The target is a helix-turn-helix transcriptional regulator from Actinomycetes.

Target sequence: MADEEAPWTVVEVARRLGVTEATVRSYRWRGVLPPASYIGRTPVWDPSIIEEWIRSRPGRGAGGGPKRRG

Starting nanobody (VHH), numbered sequentially along the chain: EVQLQESGGGLVQAGGSLRLSCAASGRTSSISEMGWFRQAPGKEREFVAEIHLSDGSTYYADSVKGRFTISRDNAKNTVYLQMNSLKPEDTAVYYCAAMARGPGQTIYWGQGTQVTVSS

Here is the predicted structure of the unmutated complex.
Amino acid sequence: MADEEAPWTVVEVARRLGVTEATVRSYRWRGVLPPASYIGRTPVWDPSIIEEWIRSRPGRGAGGGPKRRG
Amino acid sequence: EVQLQESGGGLVQAGGSLRLSCAASGRTSSISEMGWFRQAPGKEREFVAEIHLSDGSTYYADSVKGRFTISRDNAKNTVYLQMNSLKPEDTAVYYCAAMARGPGQTIYWGQGTQVTVSS
Repeated sequence: MADEEAPWTVVEVARRLGVTEATVRSYRWRGVLPPASYIGRTPVWDPSIIEEWIRSRPGRGAGGGPKRRG
Repeated sequence: EVQLQESGGGLVQAGGSLRLSCAASGRTSSISEMGWFRQAPGKEREFVAEIHLSDGSTYYADSVKGRFTISRDNAKNTVYLQMNSLKPEDTAVYYCAAMARGPGQTIYWGQGTQVTVSS
């Protein structure tokens, strides 16, 4: 069986991006993040959607910050 | 189709309190969350607090935890921000925001209310 990734809350998204939770909430309110799904009342994101969003972000090398080694 | 009207701003001395209100009107049945942002001169608009209308869950920026409380009126599409122990650094225009469900989600902003905290 394929492993299923647990959905991410604001806490996990903040950890992945290296920012505060307040910054993630600001991103969400400003329409910067992909729309959340919900588990009950908690906004969540599929980790793969966040990873794809990171790869497609203009002007930020998030996750690839130390990408220049040579 | 959603309109937000902030009120309750003003001038207050440090250590004082103010209560902001935000009334939502229009097509409000899809609003799932409401929140407050603030913007000081020369700075970016920053997140202050949000409340989830389905269960009343609240979240705050670290700079306001323990001093500010977001709440709502169950019978109305109105949220409040109780601001206690105000500091000069809380001086800003405060904006109400609402998030409505739908394809891609829609976010509405108020026009803002000025809060000035004098030392």

All structures and binding outcomes here are computational estimates, and none has been measured.

Step 1 makes the substitution M34G in the binder's CDR1, where methionine only grazes target W29. The variant is a better predicted binder and becomes the parent. Glycine hardly meets W29 either, but other contacts shift: binder E50 now packs against target R25 and binder H52 against target R41, while binder E33 loses its hydrogen bond to target Y38. The benefit is probably indirect, with glycine letting nearby residues settle differently.

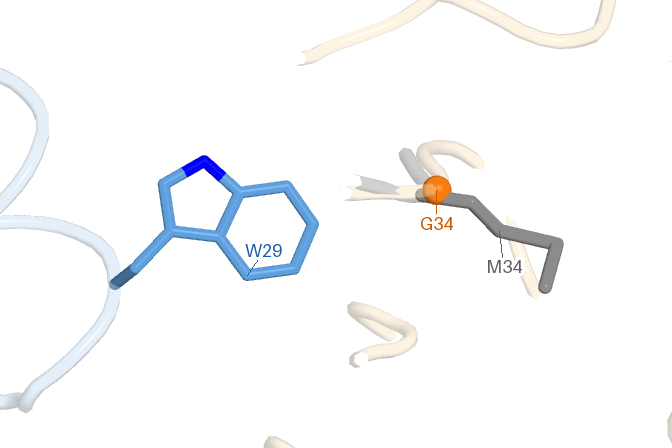
M34G beside target W29, with the old side chain in gray, the new residue in orange and the target in blue. The close-ups each come from a single predicted structure, whose polar contacts are dashed; only those that persist from model to model count as bonds in the text.

Step 2 tries H52D in CDR2, replacing a histidine that lies against target R41. Predicted binding is essentially unchanged, and the parent stays. Aspartate packs against R41 without forming a salt bridge, and binder E50 loses its salt bridge to target R28. Placing opposite charges near each other does not guarantee that they pair.

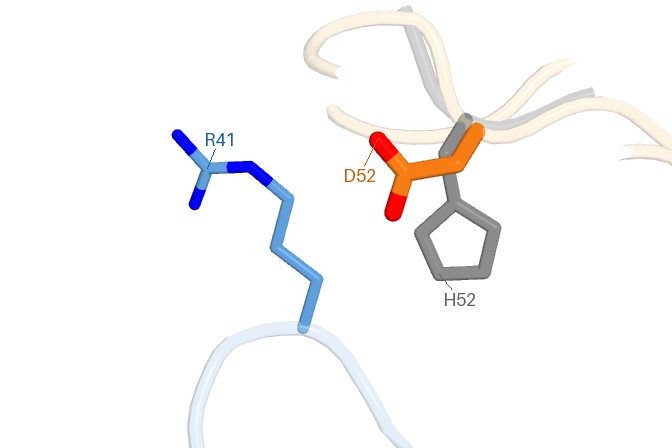
H52D next to target R41.

Step 3 combines S54A/G104L. In CDR2, S54 hydrogen-bonds to target R41, whereas G104 in CDR3 has no consistent target partner. The calculation shows no real preference, so neither substitution is kept. Alanine, lacking the hydroxyl, only brushes R41, leucine finds no lasting contact, and binder E50 stops packing against target R25. The serine's hydrogen bond appears dispensable.

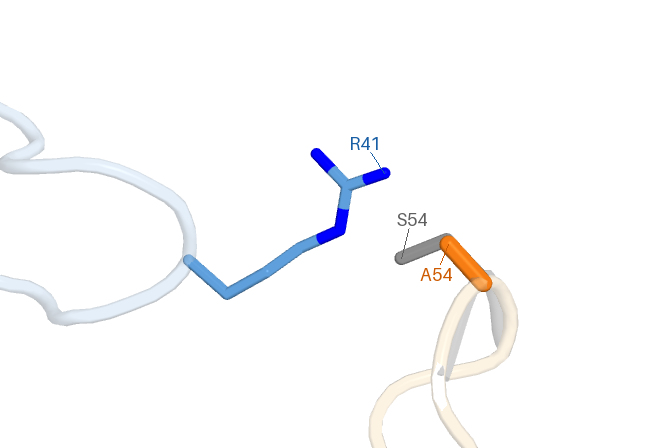
S54A next to target R41.

Step 4 introduces two lysines, E33K/Y59K. In CDR1, E33 forms a salt bridge with target R28 and rests against target W29; in CDR2, Y59 leans on target R25. The result is a large predicted loss, and the pair is dropped. The variant cannot be placed reliably on the target. Repulsion between the lysines and the arginines is a plausible cause, though the two substitutions cannot be judged separately.

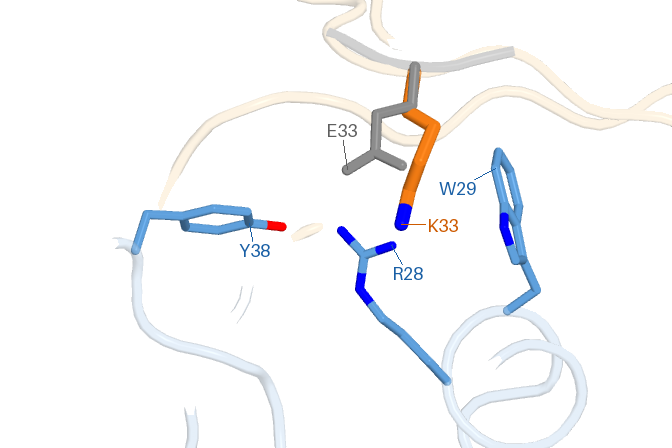
E33K laid onto the parent's pose, with target R28, W29 and Y38.

In step 5, G34Y/Q105W replaces the CDR1 glycine that skims target W29 and a CDR3 glutamine that hydrogen-bonds to target Y38. This is a poorer predicted binder, so the parent stands. Tyrosine adds no real contact with W29, tryptophan trades the hydrogen bond for packing against Y38, and binder H52 and D55 both lose their packing against target R41. Either bulky ring might shift the binder enough to loosen CDR2.

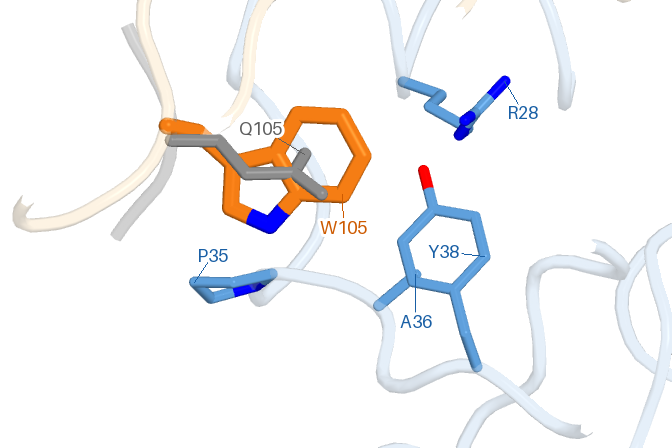
Q105W among target R28, P35, A36 and Y38.

Step 6 tests E33Q/A98F. Binder E33 pairs with target R28 and lies against target W29, which A98 in CDR3 scarcely reaches. The pair is disfavored by the calculation and set aside. Glutamine keeps the W29 packing but offers R28 only a hydrogen bond, while phenylalanine remains at the margin of W29. Losing the charge pair is a likely cost, although the larger side chain at 98 may contribute.

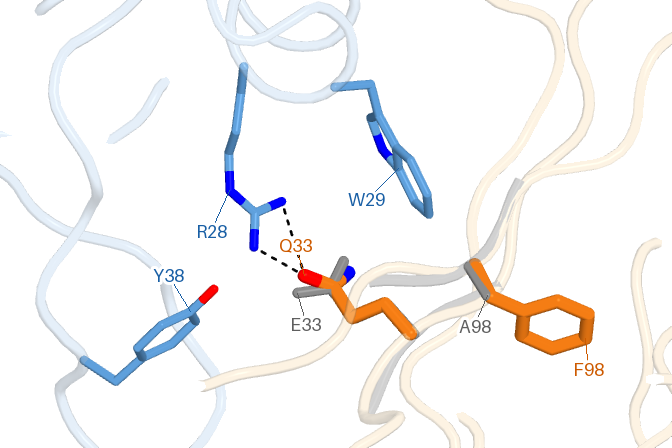
E33Q/A98F with target R28, W29 and Y38.

Step 7 makes E33G alone, removing the side chain that meets target R28 and W29. A large predicted loss follows, and glutamate stays. No dependable bound structure emerges. Because this substitution stands alone, it shows that the modelled interface relies on E33, probably for both its charge and its packing. That reading fits the milder loss in the variant with glutamine, which preserves the packing.

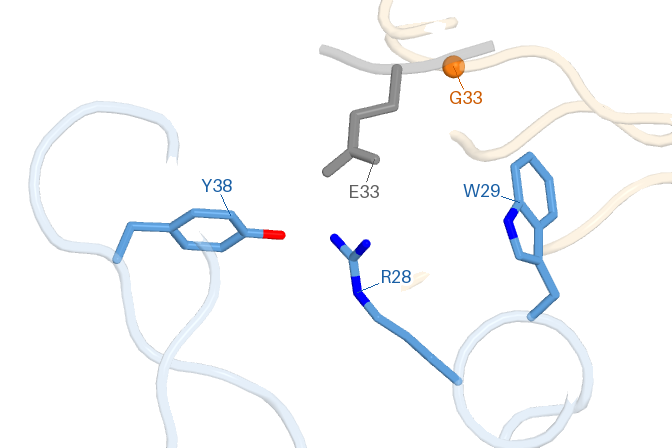
E33G with target R28, W29 and Y38.

Step 8 reverses a charge in CDR2 with E50R. The glutamate forms salt bridges with target R25 and R28, hydrogen-bonds to target W29, and packs against R25 and W29. The variant is a far poorer predicted binder and is discarded. The calculation finds no convincing way to seat it. A longer, positive side chain presumably crowds this site and repels the two arginines that glutamate attracts.

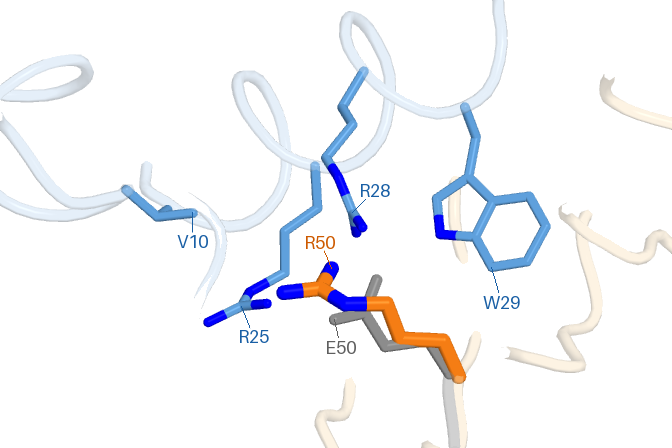
E50R laid onto the parent's pose, with target V10, R25, R28 and W29.

Step 9 puts an acid in CDR1 with G34E, where glycine makes only glancing contact with target W29. The calculation disfavors it, and glycine is retained. Glutamate is just as peripheral to W29, while binder H52 moves its packing from target R41 to target P43. Position 34 again seems to act through the placement of other residues.

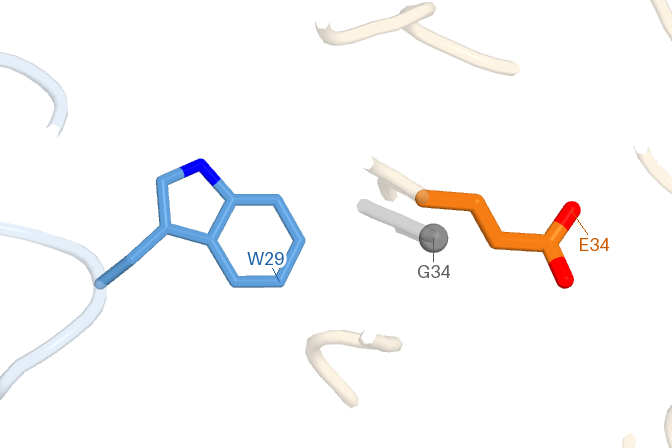
G34E beside target W29.

Step 10 takes G104L by itself, at a CDR3 position with no stable target contact. Predicted binding stays about level, and the parent is unchanged. Leucine also fails to engage the target, and a hydrophobic side chain presumably earns little without a surface to cover. Together with step 3, this suggests that S54A is also roughly neutral in this parent.

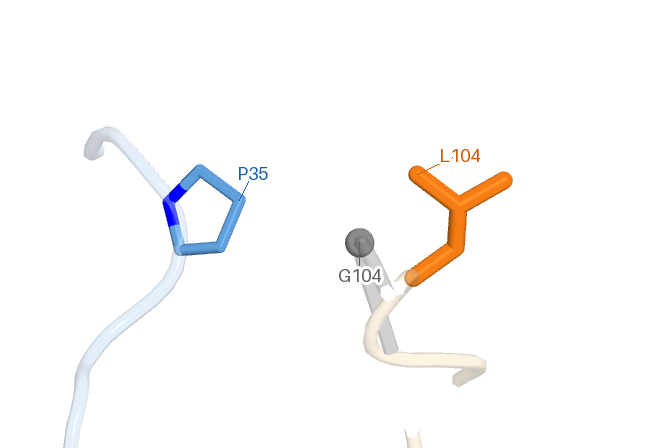
G104L with target P35.

Step 11 is D55L, at a CDR2 aspartate that rests against target R41. It gives a predicted loss and is not carried forward. Leucine packs against R41 too, so the contacts alone do not explain the difference. One possibility is that a negative charge helps near the arginine even without a steady salt bridge.

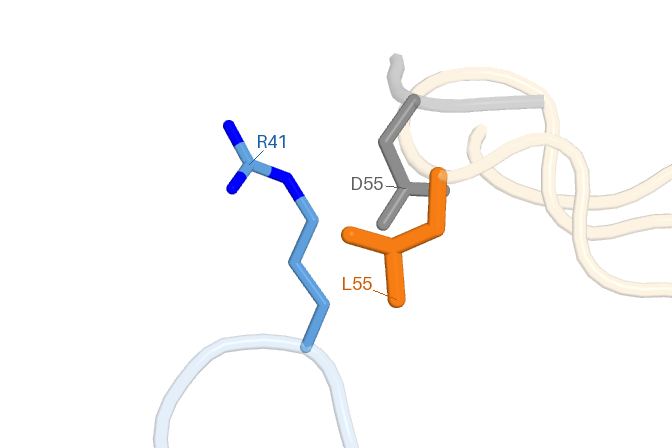
D55L next to target R41.

Step 12 pairs G34I/Y59D, changing the glycine at the edge of target W29 and the tyrosine lying against target R25. The result is a poorer predicted binder, leaving the parent in place. Aspartate keeps the R25 packing and adds a salt bridge, but isoleucine only grazes W29, and binder framework residue F47 loses its packing against that ring. Given the earlier results at 34, isoleucine may be responsible, but the effect of Y59D alone is unknown.

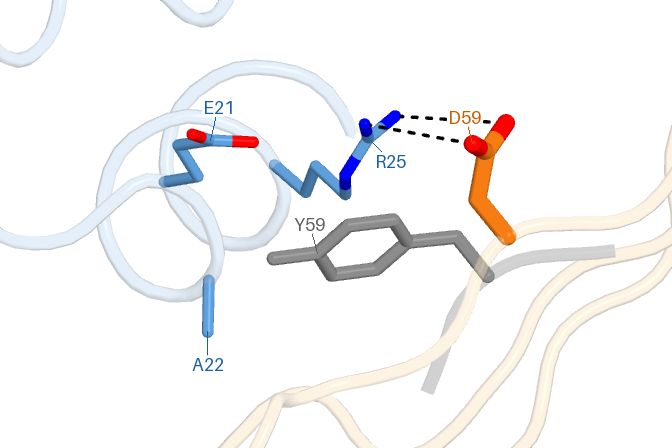
Y59D with target E21, A22 and R25.

Step 13 makes G35Q/A97M. In CDR1, G35 lightly touches target W29, while A97 in CDR3 packs directly against it. The calculation strongly disfavors the pair, and both are dropped. There is no trustworthy pose from which to read new contacts. The small original residues probably leave room for the tryptophan ring, and either longer side chain could take up that space.

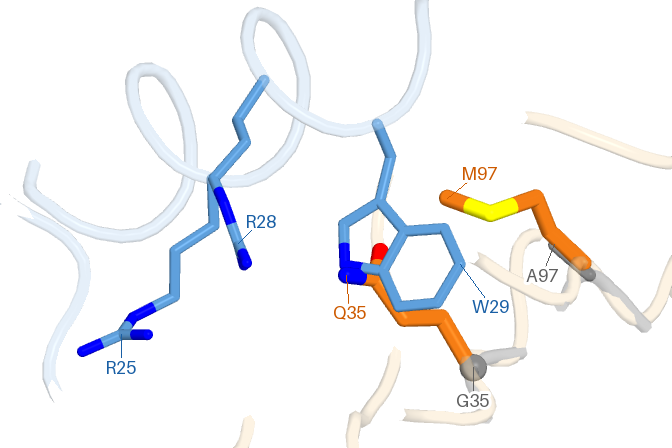
G35Q/A97M laid onto the parent's pose, with target R25, R28 and W29.

Step 14 tries G34D, again at the CDR1 glycine that just reaches target W29. The outcome is a predicted loss, so glycine remains. Aspartate gains no hold on W29, binder E50 loses its salt bridge to target R28, and binder H52 no longer packs against target R41. Methionine, glutamate and aspartate all fare worse than glycine in single comparisons, suggesting that flexibility or the absence of a side chain is what matters.

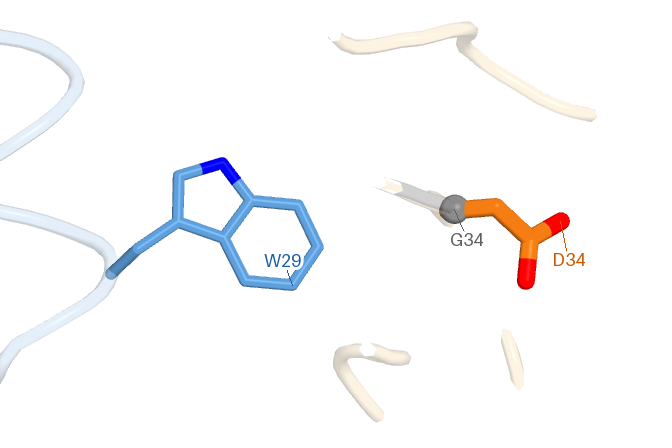
G34D beside target W29, with the parent laid onto the variant's pose.

Step 15 introduces two valines, S57V/I107V. In CDR2, S57 has no regular contact with the target; in CDR3, I107 sits against target W29. The pair is favored by the calculation and joins M34G in the new parent. V57 still has no steady partner, V107 keeps the W29 packing, and binder E50 ceases to pack against target R25. These contacts do not account for the gain, and neither valine can be credited alone.

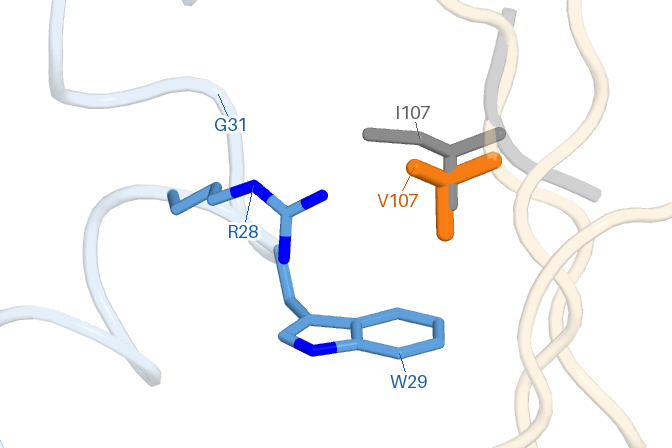
I107V with target R28, W29 and G31.

Step 16 combines H52D/S54A in CDR2. Both original residues pack against target R41, and the serine also hydrogen-bonds to it. This brings a predicted gain, and both substitutions are kept. D52 now forms a salt bridge with R41, and both new residues pack against it. Binder R101 in CDR3 gains a hydrogen bond to the R41 backbone, although the two positive charges also draw close. Neither substitution helps in steps 2 and 3, so context seems to matter. Removing the hydroxyl may free R41 to pair with aspartate, or the parent's new valines may alter the fit.

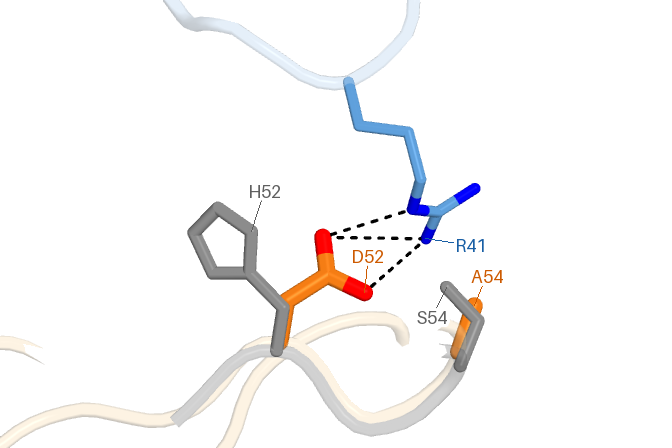
H52D/S54A around target R41.

The best design overall carries M34G/H52D/S54A/S57V/I107V. It is a far better predicted binder than the starting nanobody, and its interface is modelled with confidence.

Final sequence: EVQLQESGGGLVQAGGSLRLSCAASGRTSSISEGGWFRQAPGKEREFVAEIDLADGVTYYADSVKGRFTISRDNAKNTVYLQMNSLKPEDTAVYYCAAMARGPGQTVYWGQGTQVTVSS

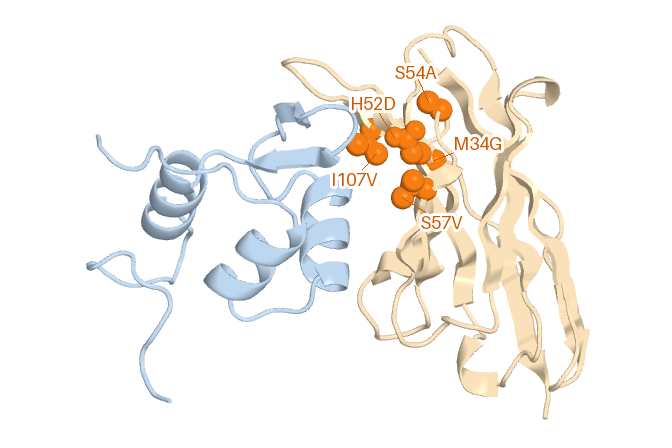
The whole final complex, with the target in pale blue, the binder in pale orange and side chains that differ from the start as orange spheres.

Against this target, the predictions favor a binder that surrounds target W29 and offers acids to the nearby arginines. Binder E33 and E50 do both, with E33 pairing with target R28, and E50 with target R25 and R28. Binder F37, F47, A97, M99 and V107 supply nonpolar packing around the tryptophan, while the aromatic Y59 and W109 cover target R25 and R30, respectively. At target R41, the favored arrangement is binder D52 together with a small A54, with D55 retained.

The predictions also favor glycine at binder position 34 and the valines at 57 and 107 taken together. They argue against removing the acid at 33, placing a positive charge at 50, swapping the acid at 55 for leucine, and enlarging 35 and 97 at once. Hydrophobic bulk at 104, where it finds no steady partner, brings no predicted benefit.